# Varying a minibinder against polyphosphate glucokinase

Polyphosphate glucokinase is a bacterial enzyme that phosphorylates glucose using polyphosphate. The site considered here is a largely hydrophobic surface where the end of a helix meets neighboring strands and loops, with charged residues around its rim.

Target sequence: MKILTIDVGGTNIKAKIEGPEDRRKFPSGPDMTPGKMVEGVLEMTKDWEYDVISIGFPGIIKEEKVITEPKNLGEGWKDFDFGQAFGKPIKIINDAAMQALGSYSGKGVLLFLGFGTGLGSAIVVDGKVLPMELAHLSYRKGTFEDYLGYRGLEAMGQEKWQRHVHAVVERFQAAFLPDDIVLGGGKSKYITDVPLGCRLGNNKLAYEGGFRLWK

Starting 90-residue minibinder: MDEFDLLVEVPNGYYQNYLAAVAAGDTELANIYLGLFKRRIPHFKRELARLKAEGYSDADIYDLLSSYELKQQYLDVLANIEKVEREDNQ

The two are predicted to dock like this:
């Protein structure tokens, strides 16, 4: 069984087939609809042979469905039938959850925090990813996302933002008692003093997460 | 204070998700959430013991929580810990 993993992003749509081939991508944007995404992926991967598809999506997934329209993409994503459109079996999960699953060591409790435009989060236990929505919980005078997302980094600068990363990690260690903490997402590159008990993520592990979703 | 709120919210969330998984007949998911809840029990108890050693009464600890909803969750967590431990010790 060959697995294609699709990473739906606001800047690019990316796809990787299981195996040694490099990933491919094409531009995304605020006009990217699910129909355009499907068409673009099928064209970009027409020389690949795959049996099933995993989709990492930048939004809330319930029961294998997108339940809210994303801010940084076009319309029509809510309740869209990817299986019918691709003509193949589909599994869809949140993008942070997908990277969390790919980052999992195989034992214990992993807490994943994704630092990007917002704050993504997930727990992985026994190979099963449990998506979490920590971004909206209260933290100081706002929410965790207000401080740890891109706007927080931009407003406070790297040094102060990183102190909040350390403070929040300490709180989450106490609250969740994870065996492993992965700090991922595009803004994790600004973490130059990695908190004790943490490791930096690798965006390529999102594709591994998509492959693991079928296994 | 944010820290103490999370120490209540997290195990409460695990237990509520456990109950939901049981109601849905999803035994595997139920076992995962119950395991996560049980993992929190020793730490939760240590934090309560630490506060009591610092002179906090039960009422003082209850008053540390920032909302009525969190106060109710705290009482629920205490009750559910007792229930889980009673069942494990049979």

In the starting design, the binder's first helix set L6 and V10 against target F172, A175 and F176. Its second helix laid I32, Y33 and L36 across the target's strands, while R39, R40 and H43 gathered around target L177.

All structures and outcomes here were computed rather than measured, with each effect judged by comparing predicted interfaces. Every candidate was built from the best design so far and compared with it.

## L to I at position 6

Changing L to I at position 6 gave a poorer predicted binder, so leucine stayed. In the first helix, L6 rested against target F172 and A175. Isoleucine is the same size but branches closer to the backbone, which may fit this surface less well and is less favorable in a helix. The candidate could not be placed reliably on the target.

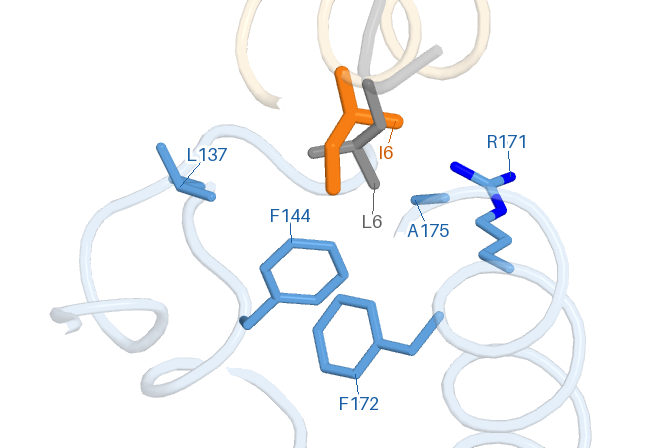
L to I at position 6, with the old side chain in gray, the new one in orange, and target residues including F172 and A175 in blue. The close-ups each come from a single predicted structure, whose polar contacts are dashed; the discussion ignores those that don't recur across predictions.

## D to S at position 2

With D to S at position 2, the candidate came out far ahead in the prediction and became the best design so far. D2, in the binder's opening loop, had hydrogen-bonded to the backbone of target R140, whereas serine only grazed target R171.

The new contacts appeared next door: binder M1 settled against target L137 and formed hydrogen bonds with S138, including a backbone-to-backbone pairing. A small, neutral residue probably let the end of the chain lie along this target loop.

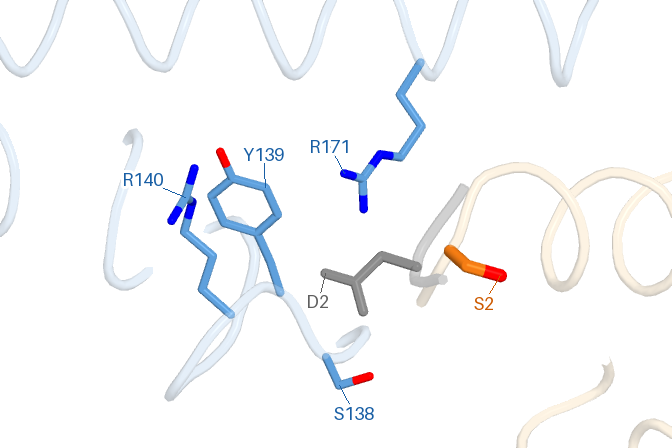
D to S at position 2, near target S138, Y139, R140 and R171.

## E to I at position 28

The calculation strongly disfavored E to I at position 28, and the mutation was dropped. E28, in the second helix, had only slight contact with target K128, yet the variant had no dependable binding orientation. Longer-range attraction to that lysine may have mattered, but the direct contact does not explain so large an effect.

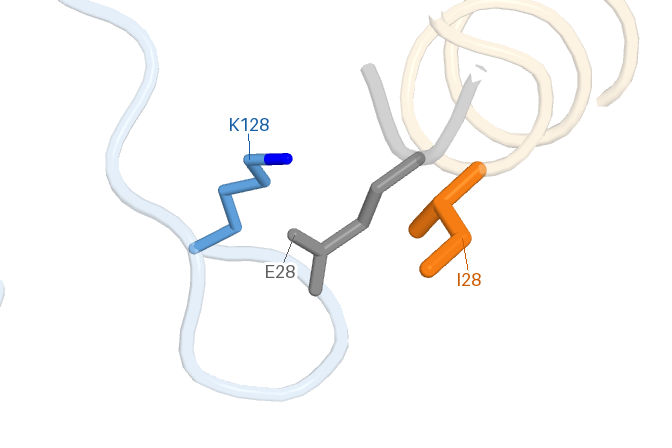
E to I at position 28, beside target K128.

## L to W at position 36

The candidate with L to W at position 36 underperformed badly in silico and was set aside. L36 had sat against V125 on a target strand, and with tryptophan the binder's placement became uncertain. The bulky indole may have kept the second helix from lying close to the strands.

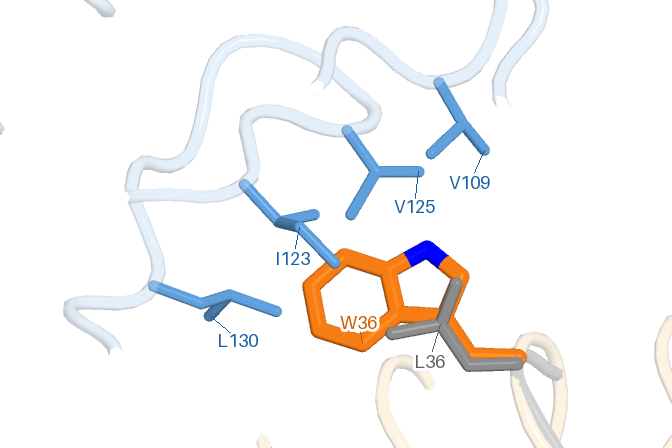
L to W at position 36, overlaid on the earlier design's pose, with target V109, I123, V125 and L130.

## R to M at position 39

Mutating R to M at position 39 was predicted to destabilize the complex greatly, so arginine remained. R39 leaned on target V109, hydrogen-bonded to the backbone of L177 and formed a salt bridge with D179. Methionine offers a long nonpolar chain but cannot replace either polar interaction, a likely reason that no convincing complex emerged.

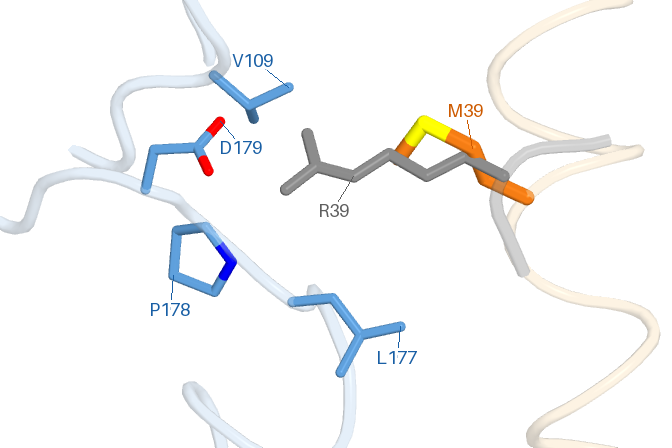
R to M at position 39, among target V109, L177, P178 and D179.

## Y to K at position 14 and Y to Q at position 33

Together, Y to K at position 14 and Y to Q at position 33 came out far behind in the prediction, and neither was kept. Y14 had brushed target I123 and F176, while Y33 lay against target L130. Both mutations put flexible polar chains where aromatic rings had faced hydrophobic residues. That may explain why the binder's position was left unresolved, although the two effects cannot be separated.

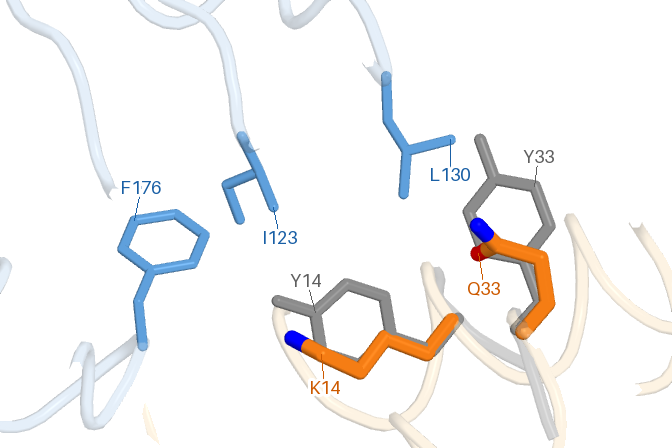
Y to K at position 14 and Y to Q at position 33, superimposed on the earlier design's pose, with target I123, L130 and F176.

## E to P at position 9

A much poorer predicted binder resulted from E to P at position 9, and it was discarded. E9 had only skimmed target L137, so there was little direct contact to lose. Proline, however, lacks the backbone hydrogen that a helix relies on. It may have distorted the first helix, which would account for the variant's uncertain placement.

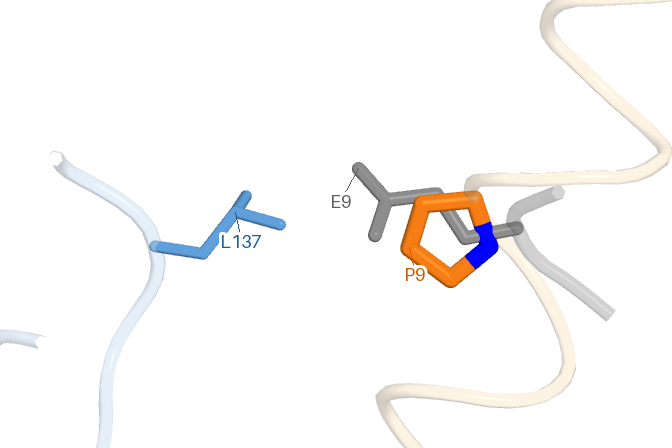
E to P at position 9, next to target L137.

## S to E at position 2

The S to E mutation at position 2 was heavily disfavored by the calculation, leaving serine in place. Taken alone, the glutamate looked productive: it hydrogen-bonded to the backbone of target R140 and lay along R171, forming a salt bridge with a residue that serine had hardly reached.

Meanwhile, binder M1 lost its contacts with target L137 and S138. Both acidic residues tried here engaged R140, and both lacked this M1 arrangement. The pattern suggests that seating the end of the chain was worth more than an added salt bridge.

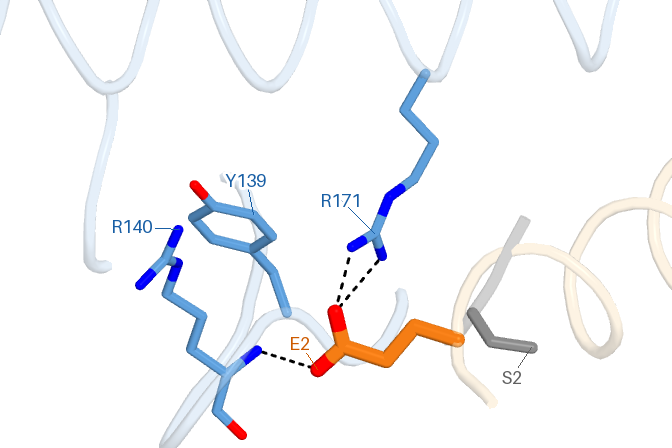
S to E at position 2, with target Y139, R140 and R171.

## Y to L at position 14

On its own, Y to L at position 14 underperformed by a wide margin in silico, and tyrosine was retained. Y14 made only glancing contact with target I123 and F176, but the leucine variant could not be positioned with confidence. Hydrophobicity alone was apparently not enough. The ring's reach or its role in the binder's own fold may matter, though the contacts leave this open.

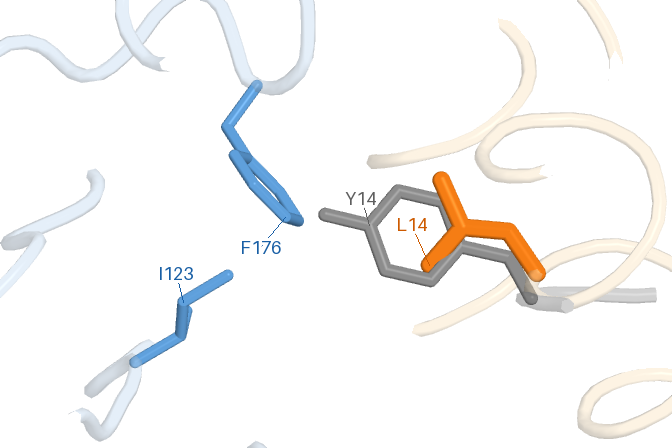
Y to L at position 14, facing target I123 and F176.

## Y to V at position 14 and H to A at position 43

Combining Y to V at position 14 with H to A at position 43 put the candidate far behind in the prediction, and both mutations were dropped. Valine had no consistent contact with the target, and alanine kept only a trace of histidine's contact with target L177.

Elsewhere, binder L7 met target A174, while M1 lost its hold on target L137 and S138. Shrinking these side chains may have shifted the whole binder, but neither mutation can be blamed alone.

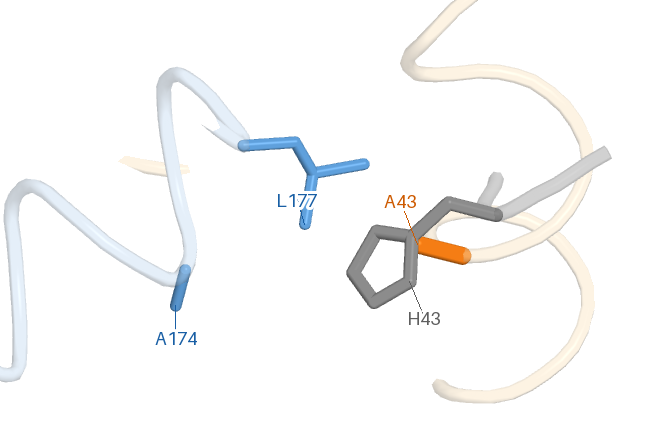
H to A at position 43, near target A174 and L177.

## R to E at position 39

Reversing the charge with R to E at position 39 was predicted to destabilize the complex severely, and R39 again stayed. No trustworthy bound arrangement was found. Glutamate cannot donate a hydrogen bond to the backbone of target L177 and would be expected to repel D179. Since neutral methionine also fared poorly, the loss of arginine's polar interactions is the simplest shared explanation.

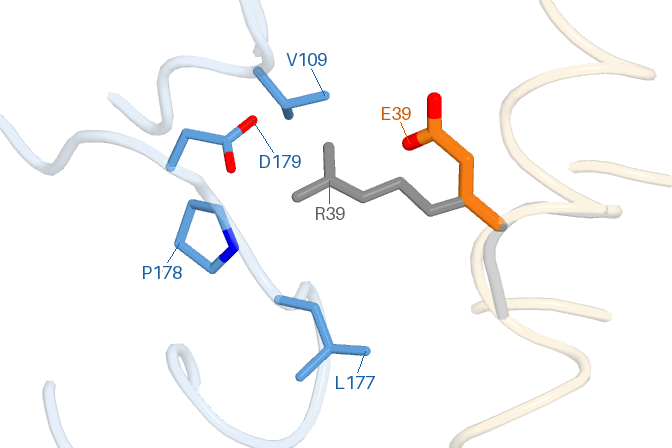
R to E at position 39, placed on the earlier design's pose, with target V109, L177 and D179.

## R to E at position 40

The calculation strongly disfavored R to E at position 40, which was not carried forward. R40 had rested on target L177 and hydrogen-bonded to the backbone of A174 and A175, at the end of the target helix. Exposed carbonyl oxygens make such a helix end partially negative. It may therefore have repelled glutamate, although the variant's placement was too uncertain to show this.

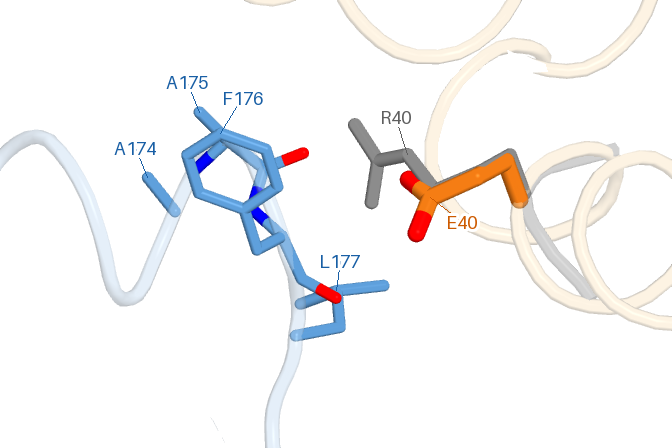
R to E at position 40, overlaid on the earlier design's pose, beside target A174, A175, F176 and L177.

## E to L at position 9

The candidate carrying E to L at position 9 greatly outperformed the best design so far in silico and took its place. Where glutamate had scarcely reached target L137, leucine made solid contact with it. A helix-friendly, nonpolar side chain probably extended the hydrophobic face formed by binder L6 and V10, covering L137 without bringing a charge against it. Subsequent candidates carried both S2 and L9.

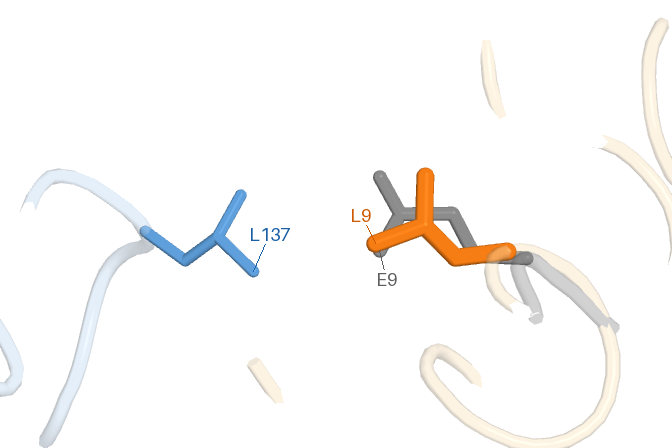
E to L at position 9, alongside target L137.

## V to A at position 10

Trimming V to A at position 10 produced a far poorer predicted binder, so valine was kept. V10 had nestled against target A175 and F176, and the alanine variant had no well-defined position on the target. Alanine suits a helix, so the likelier cost was the lost nonpolar bulk in the middle of the interface.

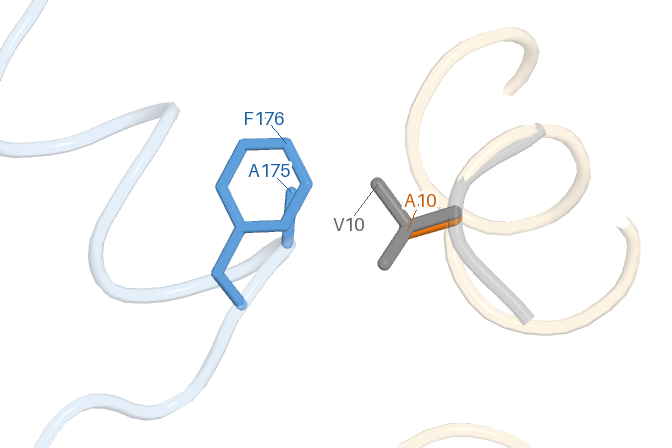
V to A at position 10, opposite target A175 and F176.

## I to Y at position 32

With I to Y at position 32, the candidate fell far behind in the prediction and was set aside. In the best design so far, I32 lay against K128 on a target strand. Tyrosine's long, rigid ring may have been hard to accommodate there, though the modelled complex was too doubtful to confirm crowding.

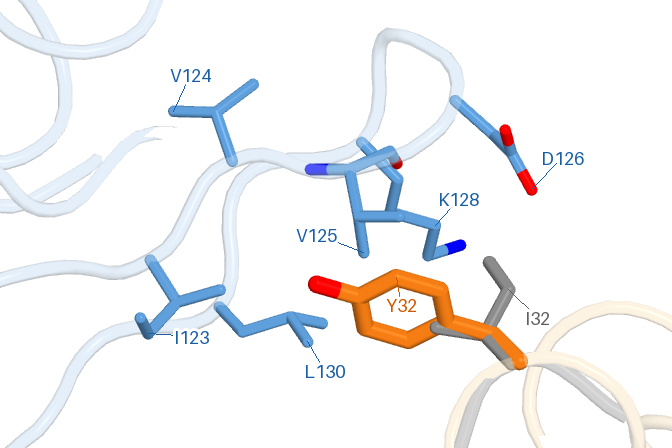
I to Y at position 32, superimposed on the earlier design's pose, with target residues including V125, D126, K128 and L130.

## L to F at positions 6 and 36

Introducing L to F at both positions 6 and 36 was predicted to destabilize the complex substantially, and both leucines stayed. L6 had contacted target R171, F172 and A175, while L36 by now only lightly met V109, V125 and L130. The larger rings yielded no reliable binding mode. Either could have been responsible, since both positions had already proved sensitive to changes in shape.

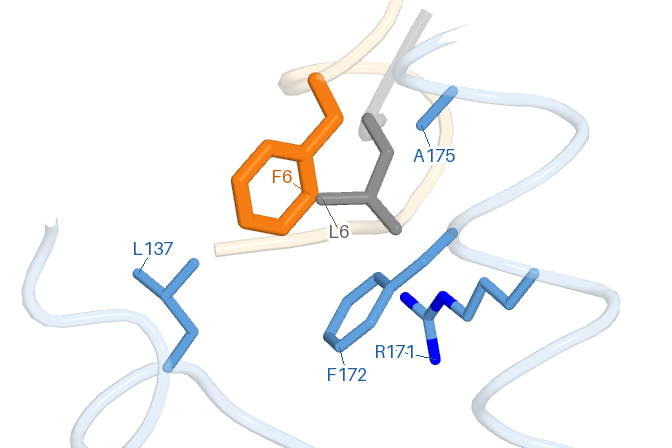
L to F at position 6, among target L137, R171, F172 and A175.

## L to K at position 7 and R to A at position 40

The pairing of L to K at position 7 and R to A at position 40 was favored by the calculation, and this candidate became the best design so far. L7 had made no lasting target contact, whereas lysine lay against target A174, plausibly through the nonpolar part of its chain. Alanine gave up R40's hydrogen bonds to target A174 and A175 and only just reached L177.

Binder I32 also gained contact with target V125, and L6 lost contact with A175, suggesting a small resettling. Neither mutation can take sole credit. Still, R40's hydrogen bonds were dispensable in this setting, so the earlier glutamate may have suffered mainly from its negative charge.

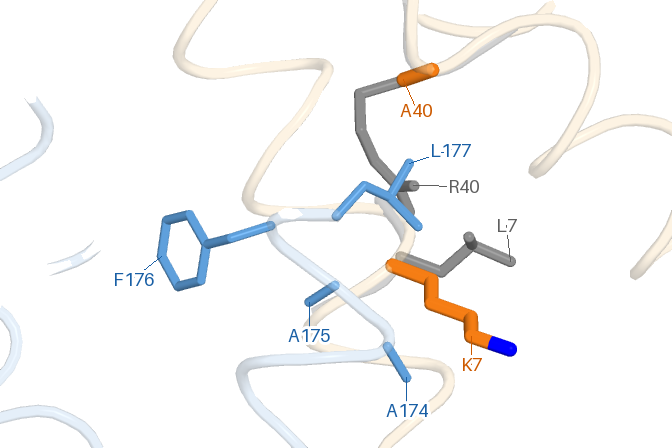
R to A at position 40 and L to K at position 7, with target A174, A175, F176 and L177.

## I to F at position 32

Changing I to F at position 32 made the candidate underperform sharply in silico, and isoleucine remained. I32 had fitted against target V125, K128 and L130, but the phenylalanine variant could not be seated convincingly. Aromatic rings fared poorly here with or without a hydroxyl, which points to size and shape more than polarity.

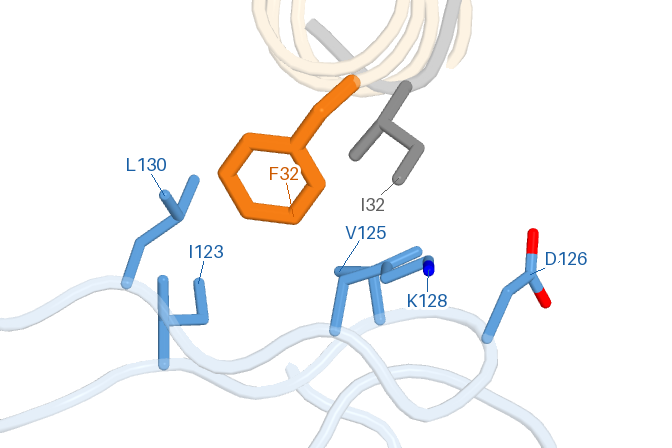
I to F at position 32, near target I123, V125, D126, K128 and L130.

## The best design overall

The top-ranked design was a far better predicted binder than the start, and its interface was modelled with confidence. It carried D to S at position 2, L to K at position 7, E to L at position 9 and R to A at position 40.

Final sequence: MSEFDLKVLVPNGYYQNYLAAVAAGDTELANIYLGLFKRAIPHFKRELARLKAEGYSDADIYDLLSSYELKQQYLDVLANIEKVEREDNQ

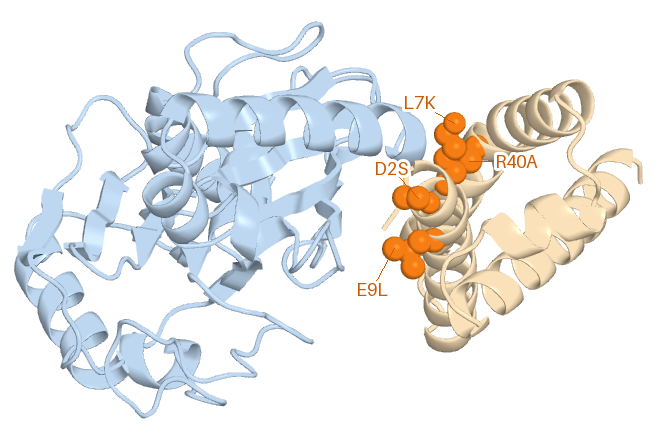
The final complex, with the target in pale blue, the binder in pale orange and the side chains that differ from the start as orange spheres.

## What this target wants from a binder

The predictions favor a closely fitted aliphatic face. On the binder's first helix, that means L6 against target R171 and F172, L9 against L137, and V10 against A175 and F176. On the second, it means I32 and L36 over the target's strands, with Y33 alongside on L130.

At the rim, they favor arginine at position 39, reaching target D179 and the backbone of L177. They also favor small, neutral serine at position 2, which appears to let binder M1 pair with target S138. Binder Y14 and E28 are worth keeping despite their light contacts, while K7 and A40 are supported only as a pair.

The predictions argue against aromatic rings at position 32, tryptophan at 36, isoleucine at 6, alanine at 10 and proline at 9. They also disfavor removing the positive charge at position 39, or placing an acidic side chain at 2, 39 or 40.